Side-chain changes in a nanobody against a Bacillota DUF4387 protein

A helix-borne histidine, met by several side chains of the nanobody's CDR3 loop, marked the site on the target, a DUF4387 domain-containing protein from Bacillota. The site also held leucines, arginines and an accessible strand. All structures and binding effects described here were predicted by computation, and none was measured at the bench.

Target sequence: MAETKNIRELVDVIRSKNAGPYEITFDFIFKSFDIYEKVKASKVINERLIAELYDIAIEDVISVINYDQAKAIKATIVRPRSSGAVGETDVYGAQQHAPLLSIEVPWERSKYEED

Starting nanobody, numbered sequentially along its chain: QVQLQESGGGLVQAGGSLRLSCAASERSSSIIDLGWFRQGPGKEREFAAAIGWDTGRTYYADSVKGRFTISRDNDKNTVYLQMNSLKPDDTAVYYCAALVLRELPDGGYSILWGYWGQGTQVTVSS

The predicted pose of the binder on its target:
């Protein structure tokens, strides 16, 4: 069966920033167009996955958008309500990225294998 | 600021083994993983293996899975890559790298491979 690749193998960077008082945006910026196209085609990064990763209702995933020219996928969510001690500290920032690093992308090793 | 130092590279016959080490100059709360990339002749640098600094979870490229084992010694701020059943295609410069969480000037954050070692040559003869 095809193996998976963890997201950390595939991106140049994952960015997050506040998109307003109650919204967070995540950007996945991929290493190459070939990698980006494979991840986009897999549809693994979608509203349901993001909702599951952050334990939020799917309605609180505002958008998941592909940006072909930037080799990027952008997800925007409503900030999780269960974080009663939510601060602007670096410690909390680190915690909000951890779920994204669990993403596994189905990966076929064919003649189009990245090299 | 973290400095990474690789060691253990060298020349080995096909089927042989080598053990690479990477020592980090300090323990930093911003480090998520330590890992290894490699760059063979005429190829782009590629991911080989990583281990979570706090979690201990391991990740391997398909090309090395089953032959390479990554491990850590947190007391020494060191990760090891045990490379068994080496093939000529494993010939490369092996780079230690740290996956880090970095605060941006606008108050956002990024996760990236932000620290890199100088590299150590591994040559596998046929």
């Amino acid at each position: 069966m095809a193996e998976t690749k963890n997201i950390r193998e595939l991106v140049d960077v994952i960015r997050s920033k506040n998109a307003g008082p109650y919204e967070i945006t995540f950007d996945f910026i991929f290493k190459s167009f070939d990698i980006y196209e494979k991840v986009k085609a897999s549809k693994v990064i979608n509203e349901r996955l993001i909702a599951e990763l952050y334990d939020i209702a799917i309605e609180d995933v505002i958008s998941v958008i592909n940006y072909d020219q930037a080799k990027a996928i952008k997800a925007t969510i409503v900030r999780p309500r269960s974080s009663g001690a939510v601060g602007e500290t670096d410690v909390y920032g680190a915690q909000q990225h951890a779920p994204l690093l669990s993403i596994e992308v189905p990966w076929e090793r064919s003649k189009y294998e990245e090299d | 600021q973290v400095q990474l130092q690789e060691s253990g590279g060298g020349l080995v016959q096909a089927g042989g083994s080598l053990r690479l080490s990477c020592a980090a100059s300090e323990r930093s709360s911003s480090i998520i993983d330590l890992g290894w990339f490699r760059q063979g002749p005429g190829k782009e640098r590629e991911f080989a293996a990583a281990i979570g600094w706090d979690t201990g979870r391991t990740y391997y490229a398909d090309s090395v899975k089953g032959r390479f084992t990554i491990s850590r010694d947190n007391d020494k701020n060191t990760v090891y890559l045990q490379m068994n059943s080496l093939k000529p295609d494993d010939t490369a410069v092996y780079y230690c790298a740290a996956l880090v969480l970095r605060e941006l000037p606008d108050g956002g954050y990024s996760i990236l491979w932000g620290y890199w070692g100088q590299g150590t040559q591994v040559t596998v003869s046929s």

The first mutant, L34M in CDR1, scored below the starting design, which remained the current lead. Leu34 had no steady contact with the target, yet with methionine the complex could not be modelled confidently. The contacts did not explain this, and the effect may have arisen within the nanobody's own fold.

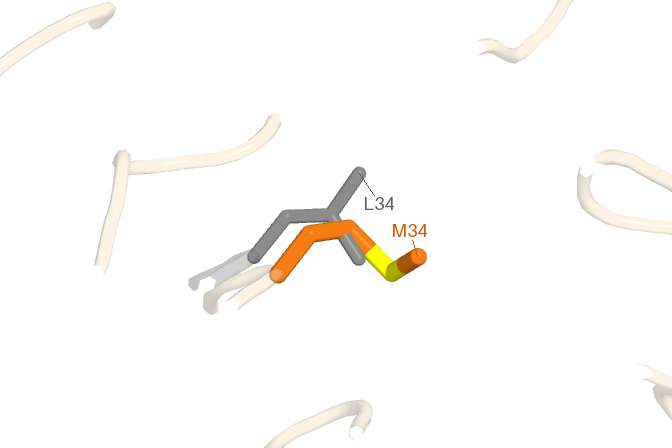
L34M, with no target residue near enough to draw; close-ups show the old side chain in gray, the new one in orange and target residues in blue. Only one of the repeated predictions is pictured each time, with dashes for its possible hydrogen bonds; the text counts only contacts that most of the models share.

S110E in CDR3 scored above the starting design and became the current lead. Serine had only grazed the target strand at Val13, Ile14 and Arg15. Glutamate lay against Val13 and Arg15 and formed a salt bridge with the latter, so its reach and negative charge probably both helped.

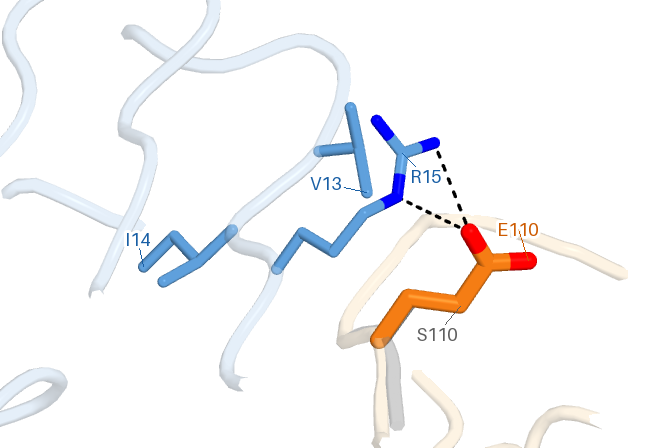
S110E beside target Val13, Ile14 and Arg15.

With L104Y, also in CDR3, the design scored far above the current lead, and the change was carried forward. Leucine had rested on target Arg15, whereas tyrosine found no steady partner. New packing appeared elsewhere, as binder Tyr109 met target Leu100, binder Ile111 met target Ile14, and binder Asp62 met target Arg109. The benefit may therefore have been indirect, through a better-seated loop.

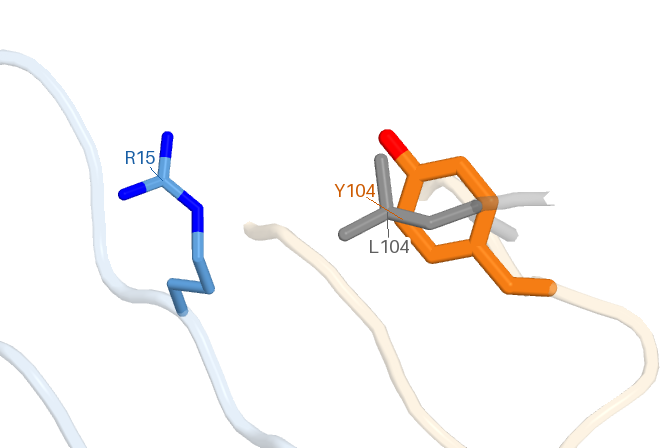
L104Y with target Arg15.

The CDR3 pair Y109W and L112R scored about level with the current lead and was not kept. Tryptophan preserved tyrosine's backbone hydrogen bond to target Ser16, added packing against target Ile14, Arg15 and Phe26, and hydrogen-bonded to target Gln96. Arg112 leaned on target Val13 as leucine had. The added contacts brought no net gain, although opposing effects of the two changes could not be excluded.

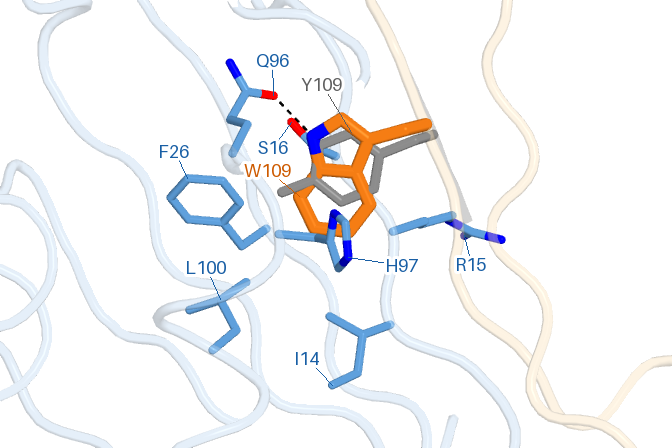
Y109W among target Ile14, Arg15, Ser16, Phe26, Gln96, His97 and Leu100.

A mutant combining I32Q, Y59S, Y109L and I111L across all three CDRs fell far below the current lead and gave no reliable model of the complex. Binder Ile32 had touched target Leu101, and binder Tyr59 had engaged target Asn6 and Arg8. Binder Tyr109 and Ile111 had paired with the target strand through their backbones while packing around target His97. Losing aromatic bulk and hydrophobic fit was a plausible cause, but no single change could be blamed.

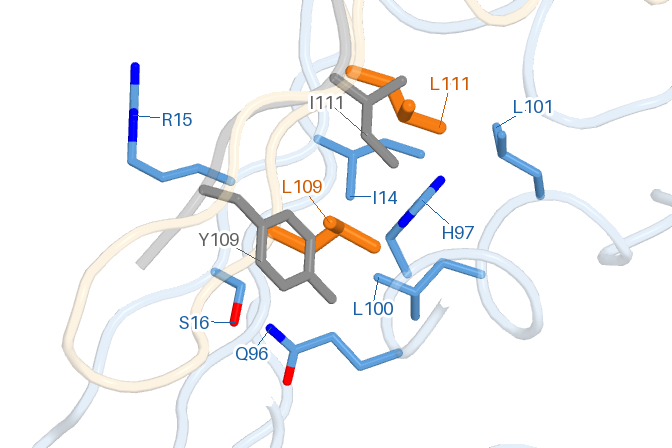
Y109L and I111L laid onto the earlier design's pose, near target Ile14, Ser16, His97, Leu100 and Leu101.

L101R in CDR3 scored below the current lead. Arginine traded leucine's packing against target His97 for a hydrogen bond to the backbone of target Gln96. Binder Tyr109 also lost its hold on target His97 and Leu100, and binder Asp62 left target Arg109. The new polar bond apparently did not repay the lost packing.

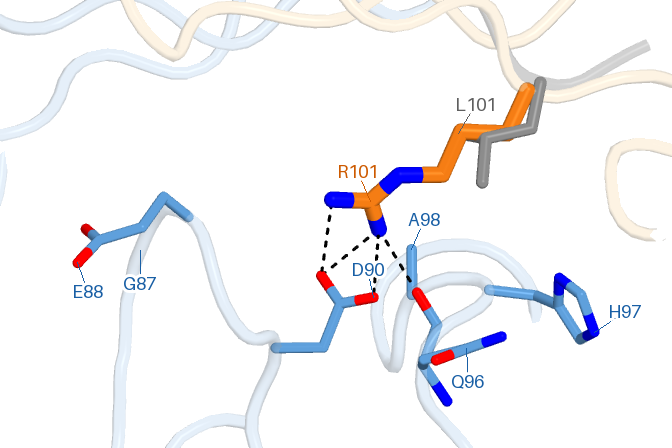
L101R with target Glu88, Asp90, Gln96 and His97.

Together, D33E in CDR1 and Y109W scored roughly even with the current lead, which was retained. Glu33 kept aspartate's salt bridge to target Arg8 but not its packing, and Trp109 again reached target Ile14 and Phe26. Binder Ile32 shifted from target Leu101 to His97, and binder Phe47 gained contact with target Arg8 while binder Tyr59 lost its hydrogen bond to it. Gains and losses may have cancelled.

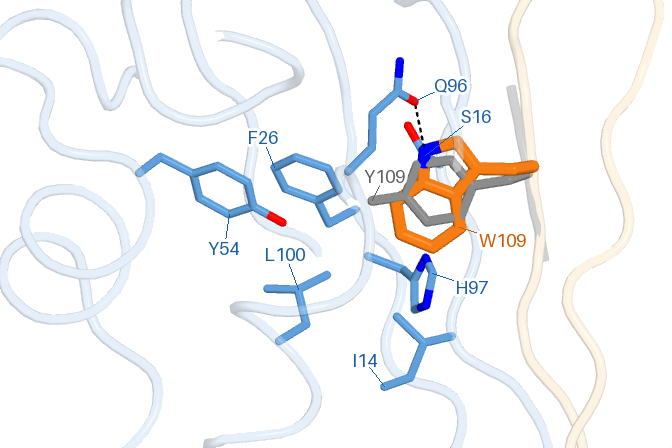
Y109W surrounded by target Ile14, Ser16, Phe26, Tyr54, Gln96, His97 and Leu100.

Pairing L99V with Y109W put the design far below the current lead. Leu99 in CDR3 had touched target Arg8 and Leu101, and the shorter valine held neither. Trp109 lacked its hydrogen bond to target Gln96 here, and binder Ile111 stopped packing against target Ile14. Because the earlier Trp109 mutants had scored level, valine was the likelier cause, though it was not tested alone.

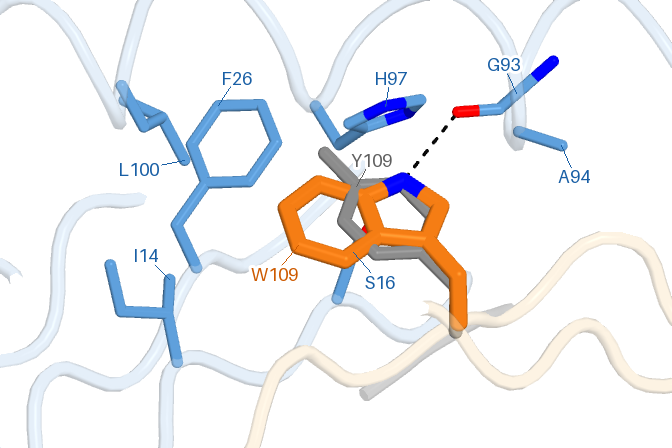
Y109W near target Ile14, Ser16, Phe26, His97 and Leu100.

The mutant carrying I31T, L101N, E110S and L112F scored far below the current lead and could not be placed on the target with confidence. Ile31 in CDR1 had made no steady contact, but binder Leu101 and Leu112 had covered target His97 and Val13, respectively. Returning to Ser110 removed the charge that paired with target Arg15. That reversal probably contributed, although its share was unresolved.

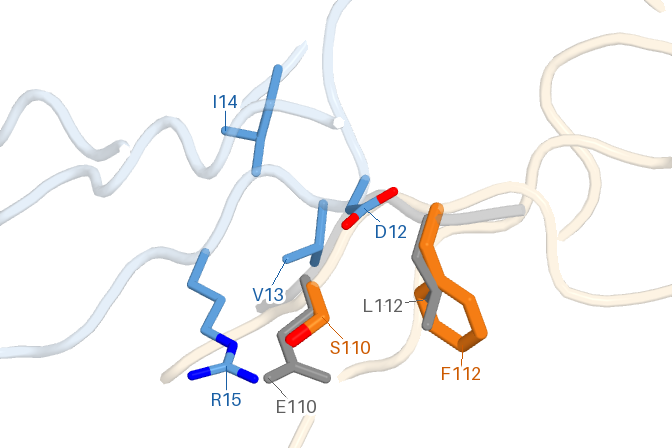
E110S and L112F along target Asp12, Val13, Ile14 and Arg15.

On its own, L101N scored below the current lead. Asparagine still touched target His97 and added a hydrogen bond to it, while binder Asp62 lost contact with target Arg109. As with arginine, a hydrogen bond seemed a poor substitute for leucine's nonpolar surface in this background.

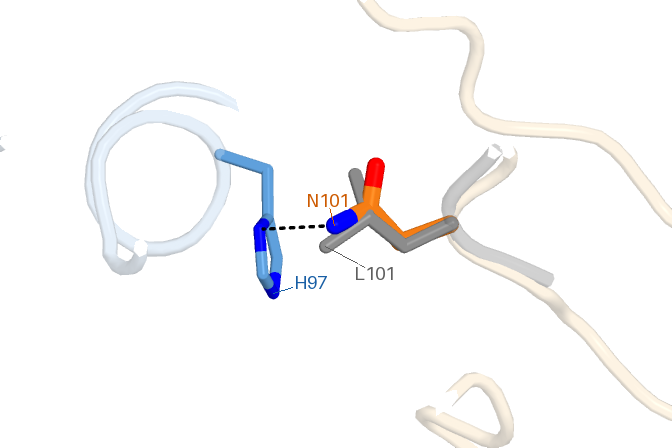
L101N next to target His97.

The combination of D33E, L101R, Y104L and Y109W scored above the current lead and replaced it. Glu33 held the salt bridge to target Arg8, Leu104 returned to target Arg15, and Trp109 added target Ile14 and Phe26 to its packing and hydrogen-bonded to Gln96. Arg101 now lay against target His97 and hydrogen-bonded both to it and to the backbone of target Ala94. Binder Phe47 and Trp113 closed in on target Arg8, although binder Tyr59 lost its hydrogen bond there. Earlier, L101R had scored below the current lead, D33E with Y109W had been level, and tyrosine had been much preferred at 104. The changes therefore appeared to depend on one another, perhaps because together they let arginine settle differently.

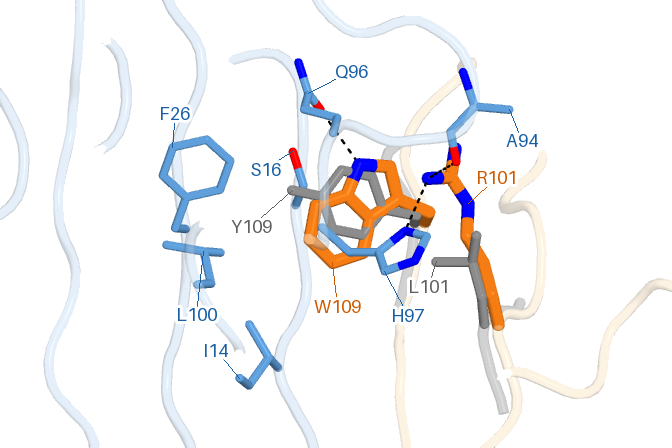
Y109W and L101R with target Ile14, Ser16, Phe26, Ala94, Gln96, His97 and Leu100.

R101W came in below this new lead. Tryptophan stayed against target His97 but made neither of arginine's hydrogen bonds, suggesting that bulk alone could not replace them.

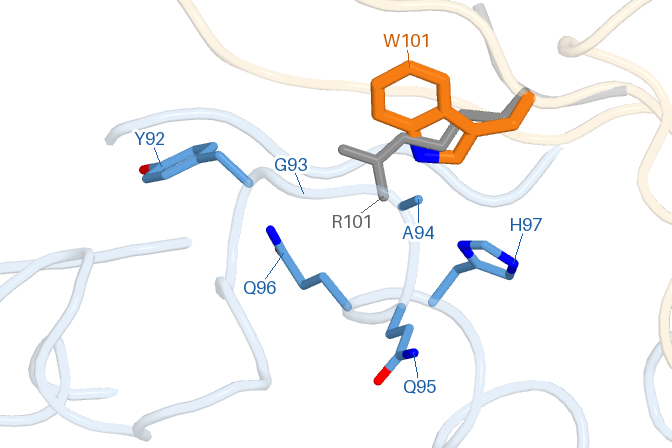
R101W beside the target stretch from Tyr92 to His97.

Y59I in CDR2 and L112Y in CDR3 jointly scored above the current lead, and both were kept. Isoleucine touched target Asn6 as well as Arg8, whereas tyrosine had by then reached only Arg8. Tyr112 took over leucine's contact with target Val13. Binder Asp62 also no longer held its negative charge close to that of target Glu3. Better packing or reduced repulsion could have accounted for the gain, but neither change was isolated.

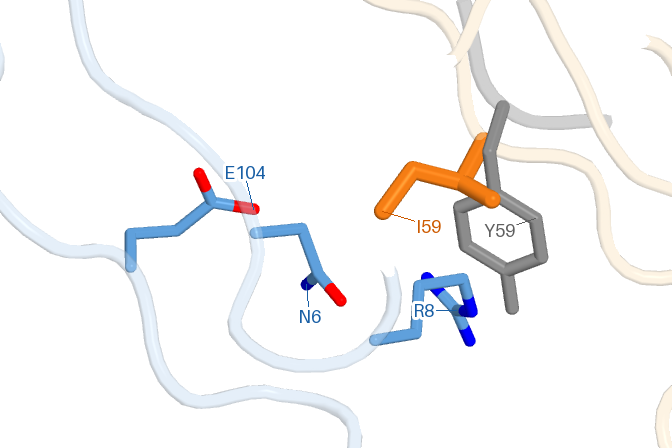
Y59I with target Asn6, Arg8 and Glu104.

D106E in CDR3 scored about the same as the current lead and was not adopted. Aspartate had made a backbone hydrogen bond to target Asn18, while glutamate had no lasting contact, so that bond probably mattered little.

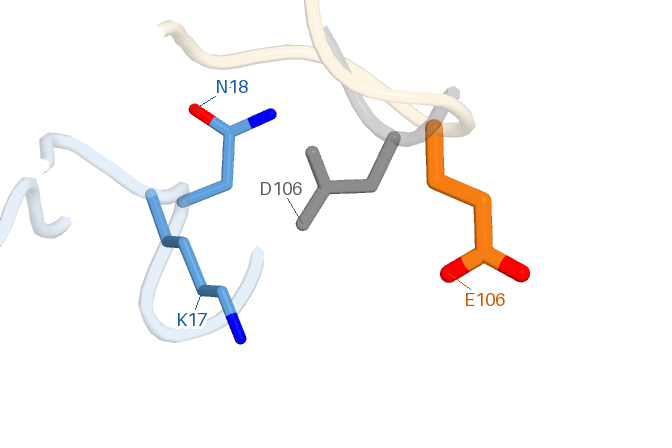
D106E near target Lys17 and Asn18.

With R101I and Y112K, the design scored below the current lead. Isoleucine still met target His97 but lost arginine's hydrogen bonds and its contact with target Ala94. Lysine, like tyrosine, rested on target Val13. The loss at binder position 101 echoed R101W and was a plausible cause, though lysine may also have contributed.

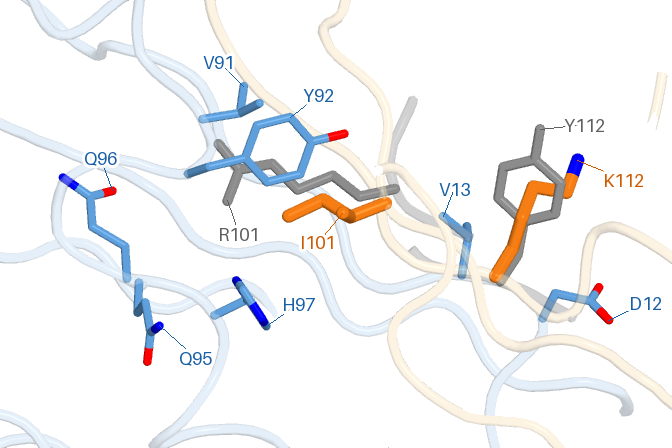
R101I and Y112K with target Asp12, Val13, Gln96 and His97.

The best design overall carried D33E, Y59I, L101R, Y109W, S110E and L112Y. It scored far above the starting nanobody, and its interface was predicted with confidence.

Final sequence: QVQLQESGGGLVQAGGSLRLSCAASERSSSIIELGWFRQGPGKEREFAAAIGWDTGRTIYADSVKGRFTISRDNDKNTVYLQMNSLKPDDTAVYYCAALVRRELPDGGWEIYWGYWGQGTQVTVSS

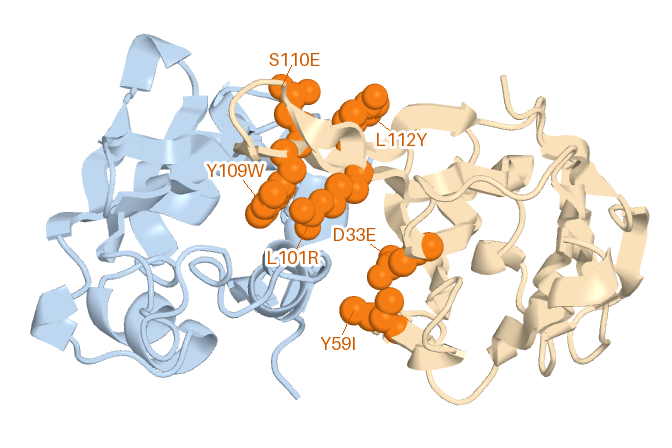
The whole final complex, with the target in pale blue, the binder in pale orange and side chains that differ from the start as orange spheres.

The predictions favored a binder whose CDR3 paired its backbone with target Ser16 and Ile14 through positions 109 and 111, with an aromatic residue and an isoleucine packing around target His97, Leu100 and Leu101. They favored acidic side chains at binder positions 110 and 33, facing target Arg15 and Arg8, and leucine at 99 to reach target Leu101. Binder Ile59 and Tyr112 were preferred as a pair, the former against target Asn6 and Arg8 and the latter against target Val13.

At binder position 101, the preferred partner for target His97 depended on context: leucine alongside binder Tyr104 and Tyr109, but a hydrogen-bonding arginine alongside binder Glu33, Leu104 and Trp109. The predictions disfavored methionine at binder position 34, asparagine or tryptophan at 101, and combinations that shortened Leu99, removed the charge at 110 or replaced the packing residues at 32, 59, 109 and 111 at once.